Antibody contacts on a folate cyclo-ligase

The antibody covers a surface made mostly of loops on 5-formyltetrahydrofolate cyclo-ligase from Acetobacteraceae. The patch includes the end of a helix and mixes nonpolar side chains with acidic residues and exposed backbone. All structures and binding effects described here are computed predictions, not laboratory measurements.

The target sequence is: MAAPQISDLDLLKKDLRLKMAQLRQAASPDDEAALRKFLLKEILARPAHRIAAVWPLAGEVDLRPLCHALSASGRQVLLPETTPKGSPLIFRRWTPAGIMTAGRFGTSHPEGEIDIPDLVLVPFLAFDASGYRLGYGGGYYDRTLAMLDVPAIGFGFAGQQVERVPRGPYDIPIPAIVTERGIIRTDPSKITMKD

The starting antibody, the first working design, is: VH: EVQLVESGGGLVQPGGSLRLSCAASGFTISNFKMHWVRQAPGKGLEWVASINARFDRTSYADSVKGRFTISADTSKNTAYLQMNSLRAEDTAVYYCARIYLSKDELIFAFAYWGQGTLVTVSS VL: DIQMTQSPSSLSASVGDRVTITCRASQSDTDWLAWYQQKPGKAPKLLIYSADTLLSGVPSRFSGSRSGTDFTLTISSLQPEDFATYYCQQYVYKYYTFGQGTKVEIK

Backbone model:
């Protein structure tokens, strides 16, 4: 069976984004704190030194306390700088004392030097048990993961799980997803992608 | 500064094997993906394989899957391409390559290339 | 599979000429395209990345542009050192695809 046409896949993704917006979950402070705690635990269990985290936009999970904890643990936190449409993200070093600069599409990024992460935290609107994610529509993280070929952890709330995320041949599944309820490992058969 | 030096090319019969090396200096290969790109005589460039040595994550062009294996020895700062079941169409100059990174710029294109090593597959 | 169709395969030009080389991508979901110059017996040199961004140290007579799935390399006034073969290159989801090359020769 042939893969869906690109316009068909785009429509399925748009429909799911609309559905997830209508099912918006108001996370409690306790849920956000639990999510950050499980993320920190999982990150510190890995050999990664340069962690690409996320600076929250309005309504997004606030990972800033996690960024501070990672920095205090001796890890280098990197934050994304949004690039022109169609490009992978670039990442800049962040420190607690550093200055944040306005970027594309209302985002912010630090002034620090560009570096390459060895672990990427990936936000999403929805995810499924196979490790596929629905992002915000730019395709930035799929391009970035394909280019860097480094480990990734998806993060979000358990209520963002759906039965199946629409995907094409170039969408990259993630082997680990952390929620406020703990870590979900999506498929042991993907060992060759990570091991 | 950054240097890539390929070696291990030579003449080999069809069905034979060769192992190519890419010795890197001026950077640590565990911090960058390493790539092999080949060029048949009088022909264009063809990407062959890539490795993130730190995580042992590899990818291959369809033309070489199952026959070629990319690997790295981080203690020697060297990437390798093991080529098995060689065919006449594998005859090429083999280059290793890396992307560009500075404090102000990250370029996801091959800014660093070695001099290449020639592999000839013929009877 | 991603394919790049580069044209022309060769061209003859004189010093001072304006030269245009085109690559067409089989897919259009990224601005991510690079241009390389290669002289006989040498490794390729990167000239342009992200379709239109000139690598530092590359002469300003080189430029790149995009229109839909068509990418163009332009040399505004050809110099003796520009006689070479030029390749475009795109990557999509772990695959790196080169165009077939355009040989620029002295007329």
């Amino acid at each position: 069976m042939a893969a869906p046409q690109i316009s068909d896949l785009d429509l399925l993704k748009k429909d799911l984004r609309l559905k997830m917006a209508q099912l918006r979950q108001a996370a409690s402070p306790d849920d956000e704190a639990a999510l950050r705690k499980f993320l920190l635990k999982e990150i510190l269990a890995r050999p990664a030194h340069r962690i690409a985290a996320v600076w929250p936009l309005a309504g997004e999970v606030d990972l800033r306390p996690l960024c501070h904890a990672l920095s205090a643990s001796g890890r280098q936190v990197l934050l994304p700088e949004t690039t022109p449409k169609g490009s992978p993200l670039i990442f800049r070093r962040w420190t607690p004392a550093g200055i944040m600069t306005a970027g594309r599409f209302g985002t912010s990024h630090p002034e620090g030097e560009i570096d390459i992460p060895d672990l990427v935290l990936v936000p999403f609107l929805a995810f499924d048990a196979s490790g596929y994610r629905l992002g915000y529509g730019g395709g930035y993280y799929d391009r970035t993961l394909a280019m860097l070929d480094v480990p990734a952890i998806g993060f979000g709330f358990a209520g963002q799980q759906v039965e199946r995320v629409p995907r094409g041949p170039y969408d990259i599944p993630i082997p680990a997803i952390v929620t406020e309820r703990g870590i979900i490992r999506t498929d042991p058969s993907k060992i060759t992608m990570k091991d | 500064e950054v240097q890539l030096v390929e070696s291990g090319g030579g003449l080999v019969q069809p069905g034979g094997s060769l192992r190519l090396s890419c010795a890197a200096s001026g950077f640590t290969i565990s911090n960058f993906k390493m790539h092999w790109v080949r060029q048949a005589p009088g022909k264009g460039l063809e990407w062959v394989a890539s490795i993130n040595a730190r995580f042992d994550r590899t990818s291959y062009a369809d033309s070489v899957k199952g026959r070629f294996t990319i690997s790295a020895d981080t203690s020697k700062n060297t990437a390798y391409l093991q080529m098995n079941s060689l065919r006449a169409e594998d005859t090429a100059v083999y280059y290793c390559a890396r992307i560009y990174l500075s404090k102000d710029e990250l370029i996801f294109a091959f800014a660093y290339w070695g001099q290449g090593t020639l592999v000839t597959v013929s009877s | 599979d991603i394919q790049m169709t580069q044209s022309p395969s060769s061209l003859s030009a004189s010093v001072g000429d304006r030269v245009t080389i085109t690559c067409r991508a089989s897919q259009s979901d990224t601005d991510w395209l690079a241009w390389y110059q290669q002289k006989p017996g040498k490794a390729p040199k990167l000239l342009i990345y992200s379709a239109d961004t000139l690598l530092s140290g590359v002469p300003s007579r080189f430029s790149g542009s995009r229109s839909g799935t068509d990418f163009t390399l332009t040399i505004s006034s050809l110099q003796p050192e520009d006689f070479a073969t030029y390749y475009c290159q795109q990557y999509v989801y772990k695959y790196y695809t080169f165009g077939q090359g355009t040989k620029v020769e002295i007329k």

Residues are numbered sequentially along each chain, not by an antibody convention. Those marked heavy or light belong to the antibody, and all others to the target.

The first trial is heavy R57Y, in CDR-H2. The arginine lies against Asp149, Val150 and Pro151 and hydrogen-bonds to the Val150 backbone. With tyrosine, predicted affinity falls sharply. No reliable pose emerges, so there are no new contacts to explain the loss.

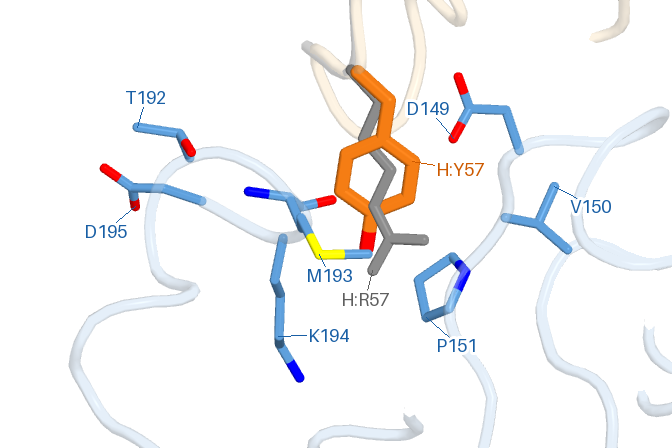
Heavy R57Y is overlaid on the earlier pose near Asp149, Val150 and Pro151, with the old side chain gray, the new one orange and target residues blue. Here and below, any dashes link polar atoms that lie close in one sampled model; the text goes by what most predictions agree on, which may be fewer bonds.

The next trial pairs heavy L106M with light D31E. Heavy Leu106, in CDR-H3, rests on Ile90, Ile114 and Ile116, while light Asp31, in CDR-L1, only grazes Lys85 and Gly86. Predicted binding is greatly reduced, and the antibody's placement becomes uncertain. Flexible methionine may fit the isoleucine cluster less well than leucine, but either substitution could be responsible.

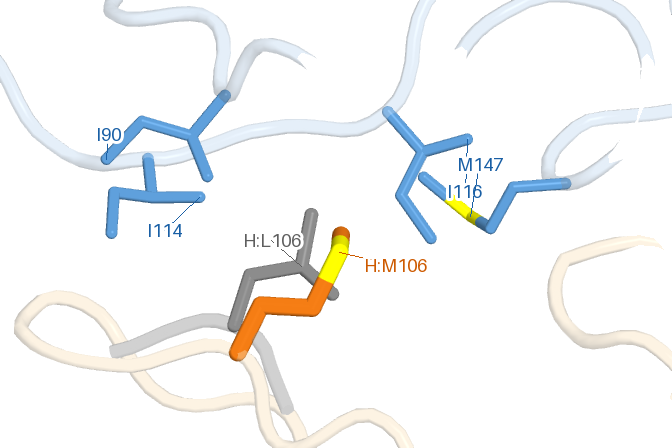
Heavy L106M is shown with Ile90, Ile114, Ile116 and Met147.

Heavy K33P alters a CDR-H1 lysine that hydrogen-bonds to the Met147 backbone, touches Leu148 and forms a salt bridge with Asp149. The substitution is predicted to impair binding severely, leaving no dependable pose. Proline offers neither a charge nor a hydrogen-bond donor, and it restricts the backbone; any of these could matter.

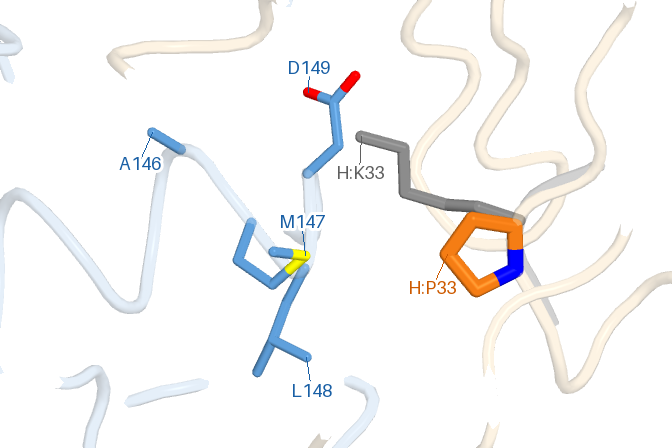
Heavy K33P is overlaid on the earlier pose beside Ala146, Met147, Leu148 and Asp149.

Heavy R57Q returns to the arginine beside Asp149, Val150 and Pro151. Glutamine is expected to hurt badly. Again the complex is too uncertain to read, though the smaller, polar side chain may cover this stretch poorly.

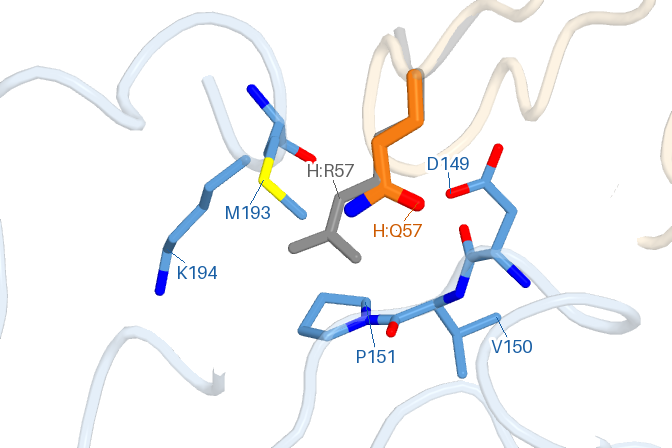
Heavy R57Q is overlaid on the earlier pose near Asp149, Val150 and Pro151.

In heavy F55L/I99V, the CDR-H2 phenylalanine contacts Asp118, Val150 and Pro151, whereas the CDR-H3 isoleucine has no lasting target contact. Predicted affinity falls steeply. Heavy Leu55 keeps those neighbors and adds Ala48, and heavy Val99 stays clear of the target, but the pose shifts. Heavy Asn31 gains a hydrogen bond to Arg50, while heavy Lys33 loses its bond to Met147 and its packing on Leu148 and Asp149. The new contacts apparently fail to repay that disruption, which cannot be assigned to one substitution.

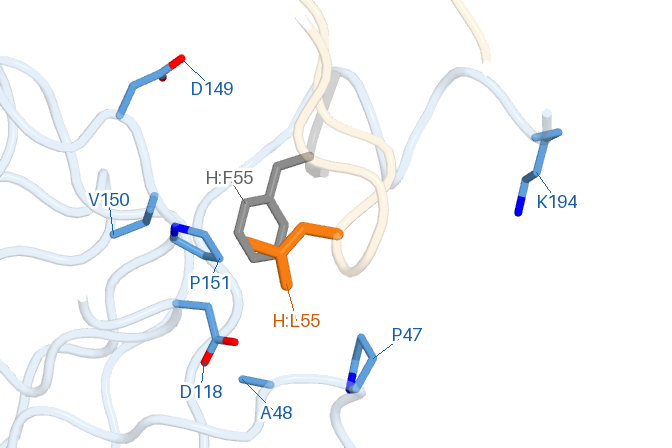
Heavy F55L is shown with Ala48, Asp118, Val150 and Pro151.

Light D29L replaces a CDR-L1 aspartate that brushes Gly86 and Arg143. Predicted binding is essentially unchanged, and the substitution is not kept. The leucine makes no persistent contact, which suggests a peripheral position. A few contacts elsewhere lapse without evident cost, including the hydrogen bond from light Thr30 to Gly86.

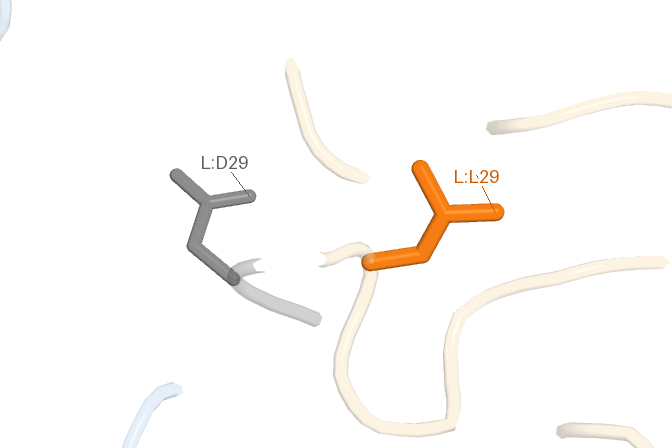
Light D29L is shown with the old antibody overlaid on the new pose and no target residue close enough to draw.

Light W32E replaces a CDR-L1 tryptophan in only glancing contact with Gly86, Pro88 and Met147. Predicted binding is improved, and this becomes the working design. The glutamate hydrogen-bonds to Ser87 and sits against both Ser87 and Pro88. A carboxylate is a good partner for serine, so the likely gain comes from exchanging poorly used bulk for a specific polar contact.

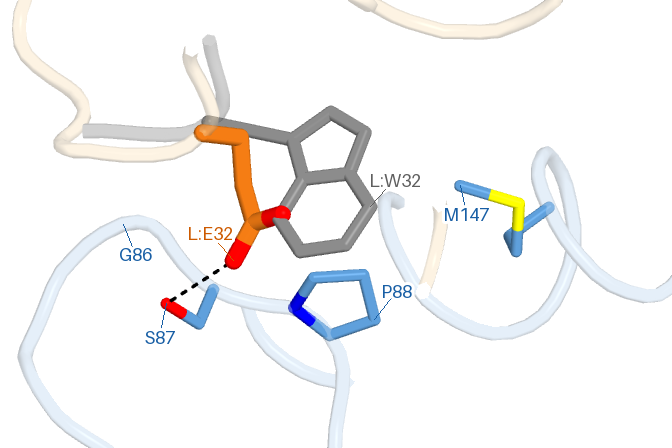
Light W32E is shown with Gly86, Ser87, Pro88 and Met147.

On this background, heavy R57F removes the arginine that lines Asp149 through Pro151 and bonds to the Val150 backbone. Predicted affinity holds about steady, and the working design keeps arginine. The ring covers Asp149 and Val150 without the hydrogen bond, while light Asp29 gains a salt bridge to Arg143. Packing may therefore stand in for the bond here. The contacts do not explain why the similar tyrosine fares so differently, although that trial lacks light Glu32.

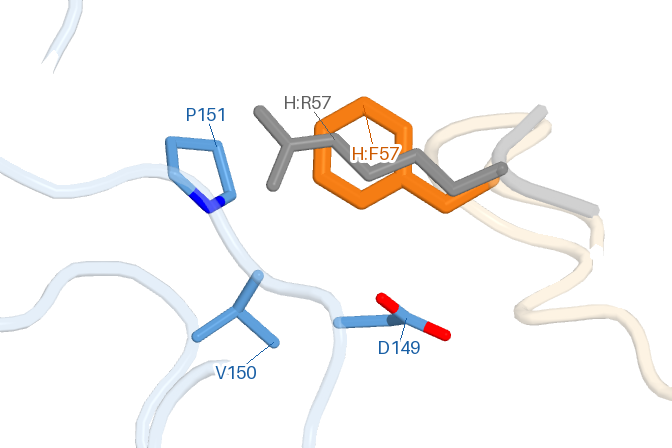
Heavy R57F is shown with Asp149, Val150 and Pro151.

The next trial combines heavy K103L and light Y95L. The CDR-H3 lysine lies against Glu113 and makes a backbone-to-backbone hydrogen bond with Ile114; the CDR-L3 tyrosine has no stable target contact. Together they are predicted to impair binding. Heavy Leu103 preserves the lysine's contacts and light Leu95 gains none, so the contacts offer no explanation. Losing positive charge near Glu113 is one possibility, and losing the tyrosine's support within the antibody is another.

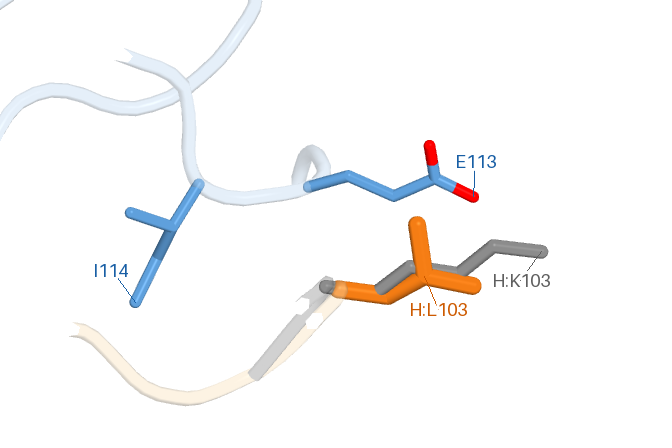
Heavy K103L is shown with Glu113 and Ile114.

Heavy L101F enlarges a CDR-H3 side chain that rests on Ile114 and Ile116. Predicted binding stays about level, and leucine is retained. The ring also reaches Asp115, and heavy Lys33 gains a hydrogen bond to the Ala146 backbone. However, heavy Leu106 leaves Ile114, and light Lys94 loses Ala146 and its salt bridge to Asp149. The gains and losses plausibly cancel.

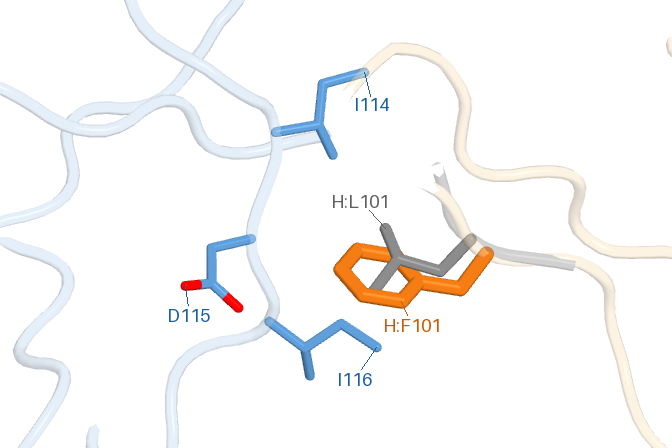
Heavy L101F is shown with Ile114, Asp115 and Ile116.

Heavy R57N/K103V changes both the arginine along Asp149 through Pro151 and the lysine beside Glu113 and Ile114. Predicted affinity falls a long way, and no trustworthy pose remains. Two long, basic side chains near acidic residues give way to short, neutral ones, so both reach and charge may suffer, but their shares cannot be separated.

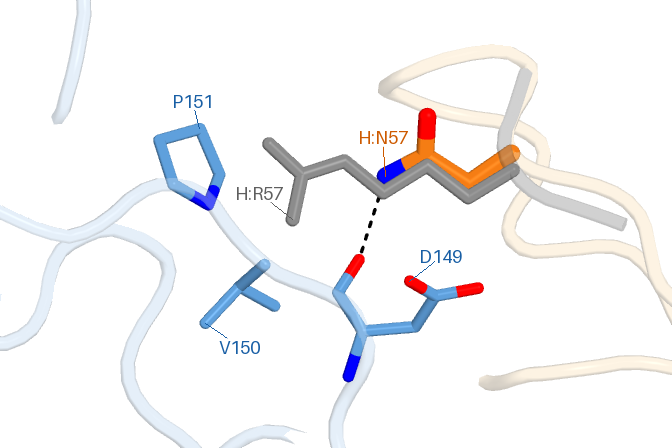
Heavy R57N is shown with Asp149, Val150 and Pro151.

Heavy K103N changes only the lysine that meets Glu113 and the Ile114 backbone. Predicted binding is strongly reduced, with no well-defined complex. Asparagine can in principle make the same backbone bond, so the side chain itself seems to matter. A preference for length and positive charge beside Glu113 would fit the leucine and valine trials too.

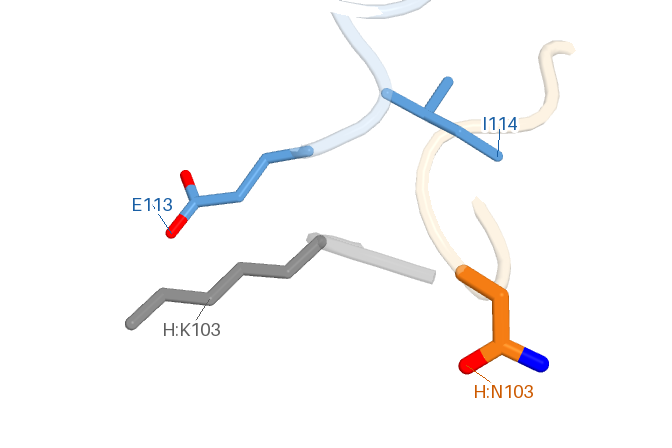
Heavy K103N is overlaid on the earlier pose beside Glu113 and Ile114.

Light E32D shortens the glutamate that bonds to Ser87 and touches Pro88. This is expected to make little difference, and glutamate stays. Aspartate keeps the Ser87 hydrogen bond but no longer reaches Pro88, suggesting that the bond matters more than the extra packing.

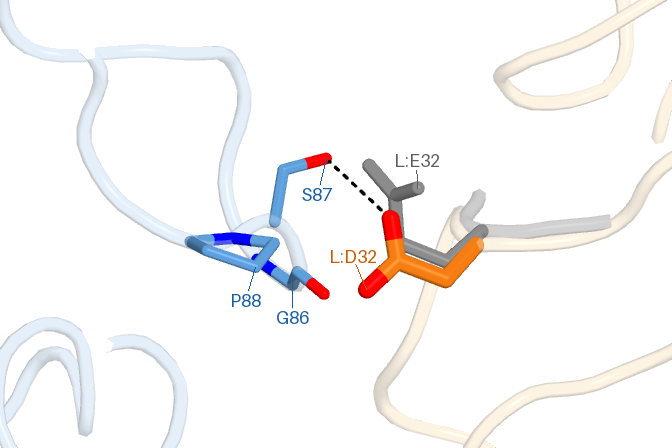
Light E32D is shown with Gly86, Ser87 and Pro88.

Light D31N/Y91H alters CDR-L1 and CDR-L3 together. In the working design, light Asp31 has no consistent target contact, while light Tyr91 lies on Met147 and hydrogen-bonds to the backbone of Ala146 and Met147. Predicted affinity rises, and both substitutions are kept. Light Asn31 settles against Gly86 and Ser87, making a backbone-to-backbone hydrogen bond with the former and a hydrogen bond with the latter. Light His91 stays on Met147 without the tyrosine's bonds. Heavy Phe108 now reaches Leu148, and light Thr30 moves off Gly86. A closer hold on the Ser87 loop may explain the gain, though neither substitution is tested alone.

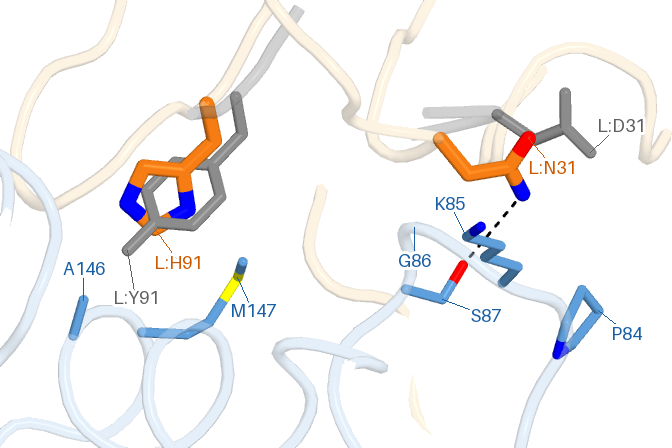
Light D31N/Y91H is shown with Gly86, Ser87, Ala146 and Met147.

The best design overall carries light D31N/W32E/Y91H and the original heavy chain. Its interface is modelled with confidence, and its predicted binding is far better than at the start.

Its sequence is: VH: EVQLVESGGGLVQPGGSLRLSCAASGFTISNFKMHWVRQAPGKGLEWVASINARFDRTSYADSVKGRFTISADTSKNTAYLQMNSLRAEDTAVYYCARIYLSKDELIFAFAYWGQGTLVTVSS VL: DIQMTQSPSSLSASVGDRVTITCRASQSDTNELAWYQQKPGKAPKLLIYSADTLLSGVPSRFSGSRSGTDFTLTISSLQPEDFATYYCQQHVYKYYTFGQGTKVEIK

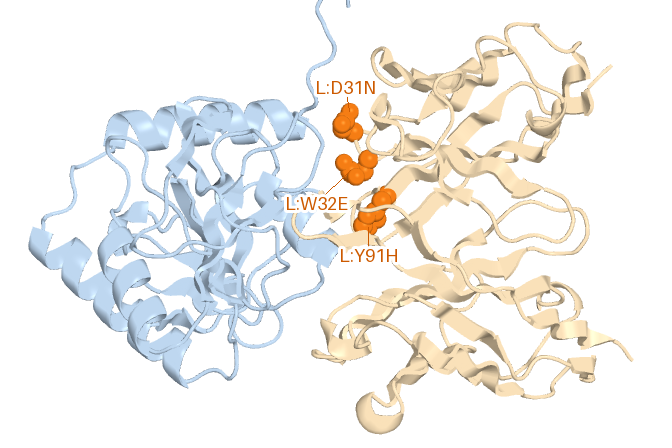
The final complex shows the target in pale blue, the antibody in pale orange and the changed side chains as orange spheres.

For this target, the predictions favor basic side chains beside the acidic residues: heavy Lys33 and light Lys94 at Asp149, heavy Arg54 at Asp118, and heavy Lys103 at Glu113. They also favor nonpolar cover, with heavy Leu101 and Leu106 on the isoleucine cluster, heavy Phe55 on Val150 and Pro151, and heavy Phe108 on Pro88, Met147 and Leu148. Some of these roles rest on modelled contacts alone. Phenylalanine is tolerated at heavy 57 and 101.

On the light chain, the predictions favor hydrogen-bonding partners for the Ser87 loop: glutamate or aspartate at light 32, and asparagine at light 31 in combination with histidine at light 91. They argue against proline at heavy 33, tyrosine or glutamine at heavy 57, and asparagine at heavy 103. Methionine at heavy 106 and leucine at heavy 55 or 103 also call for caution, though each appears only alongside another substitution.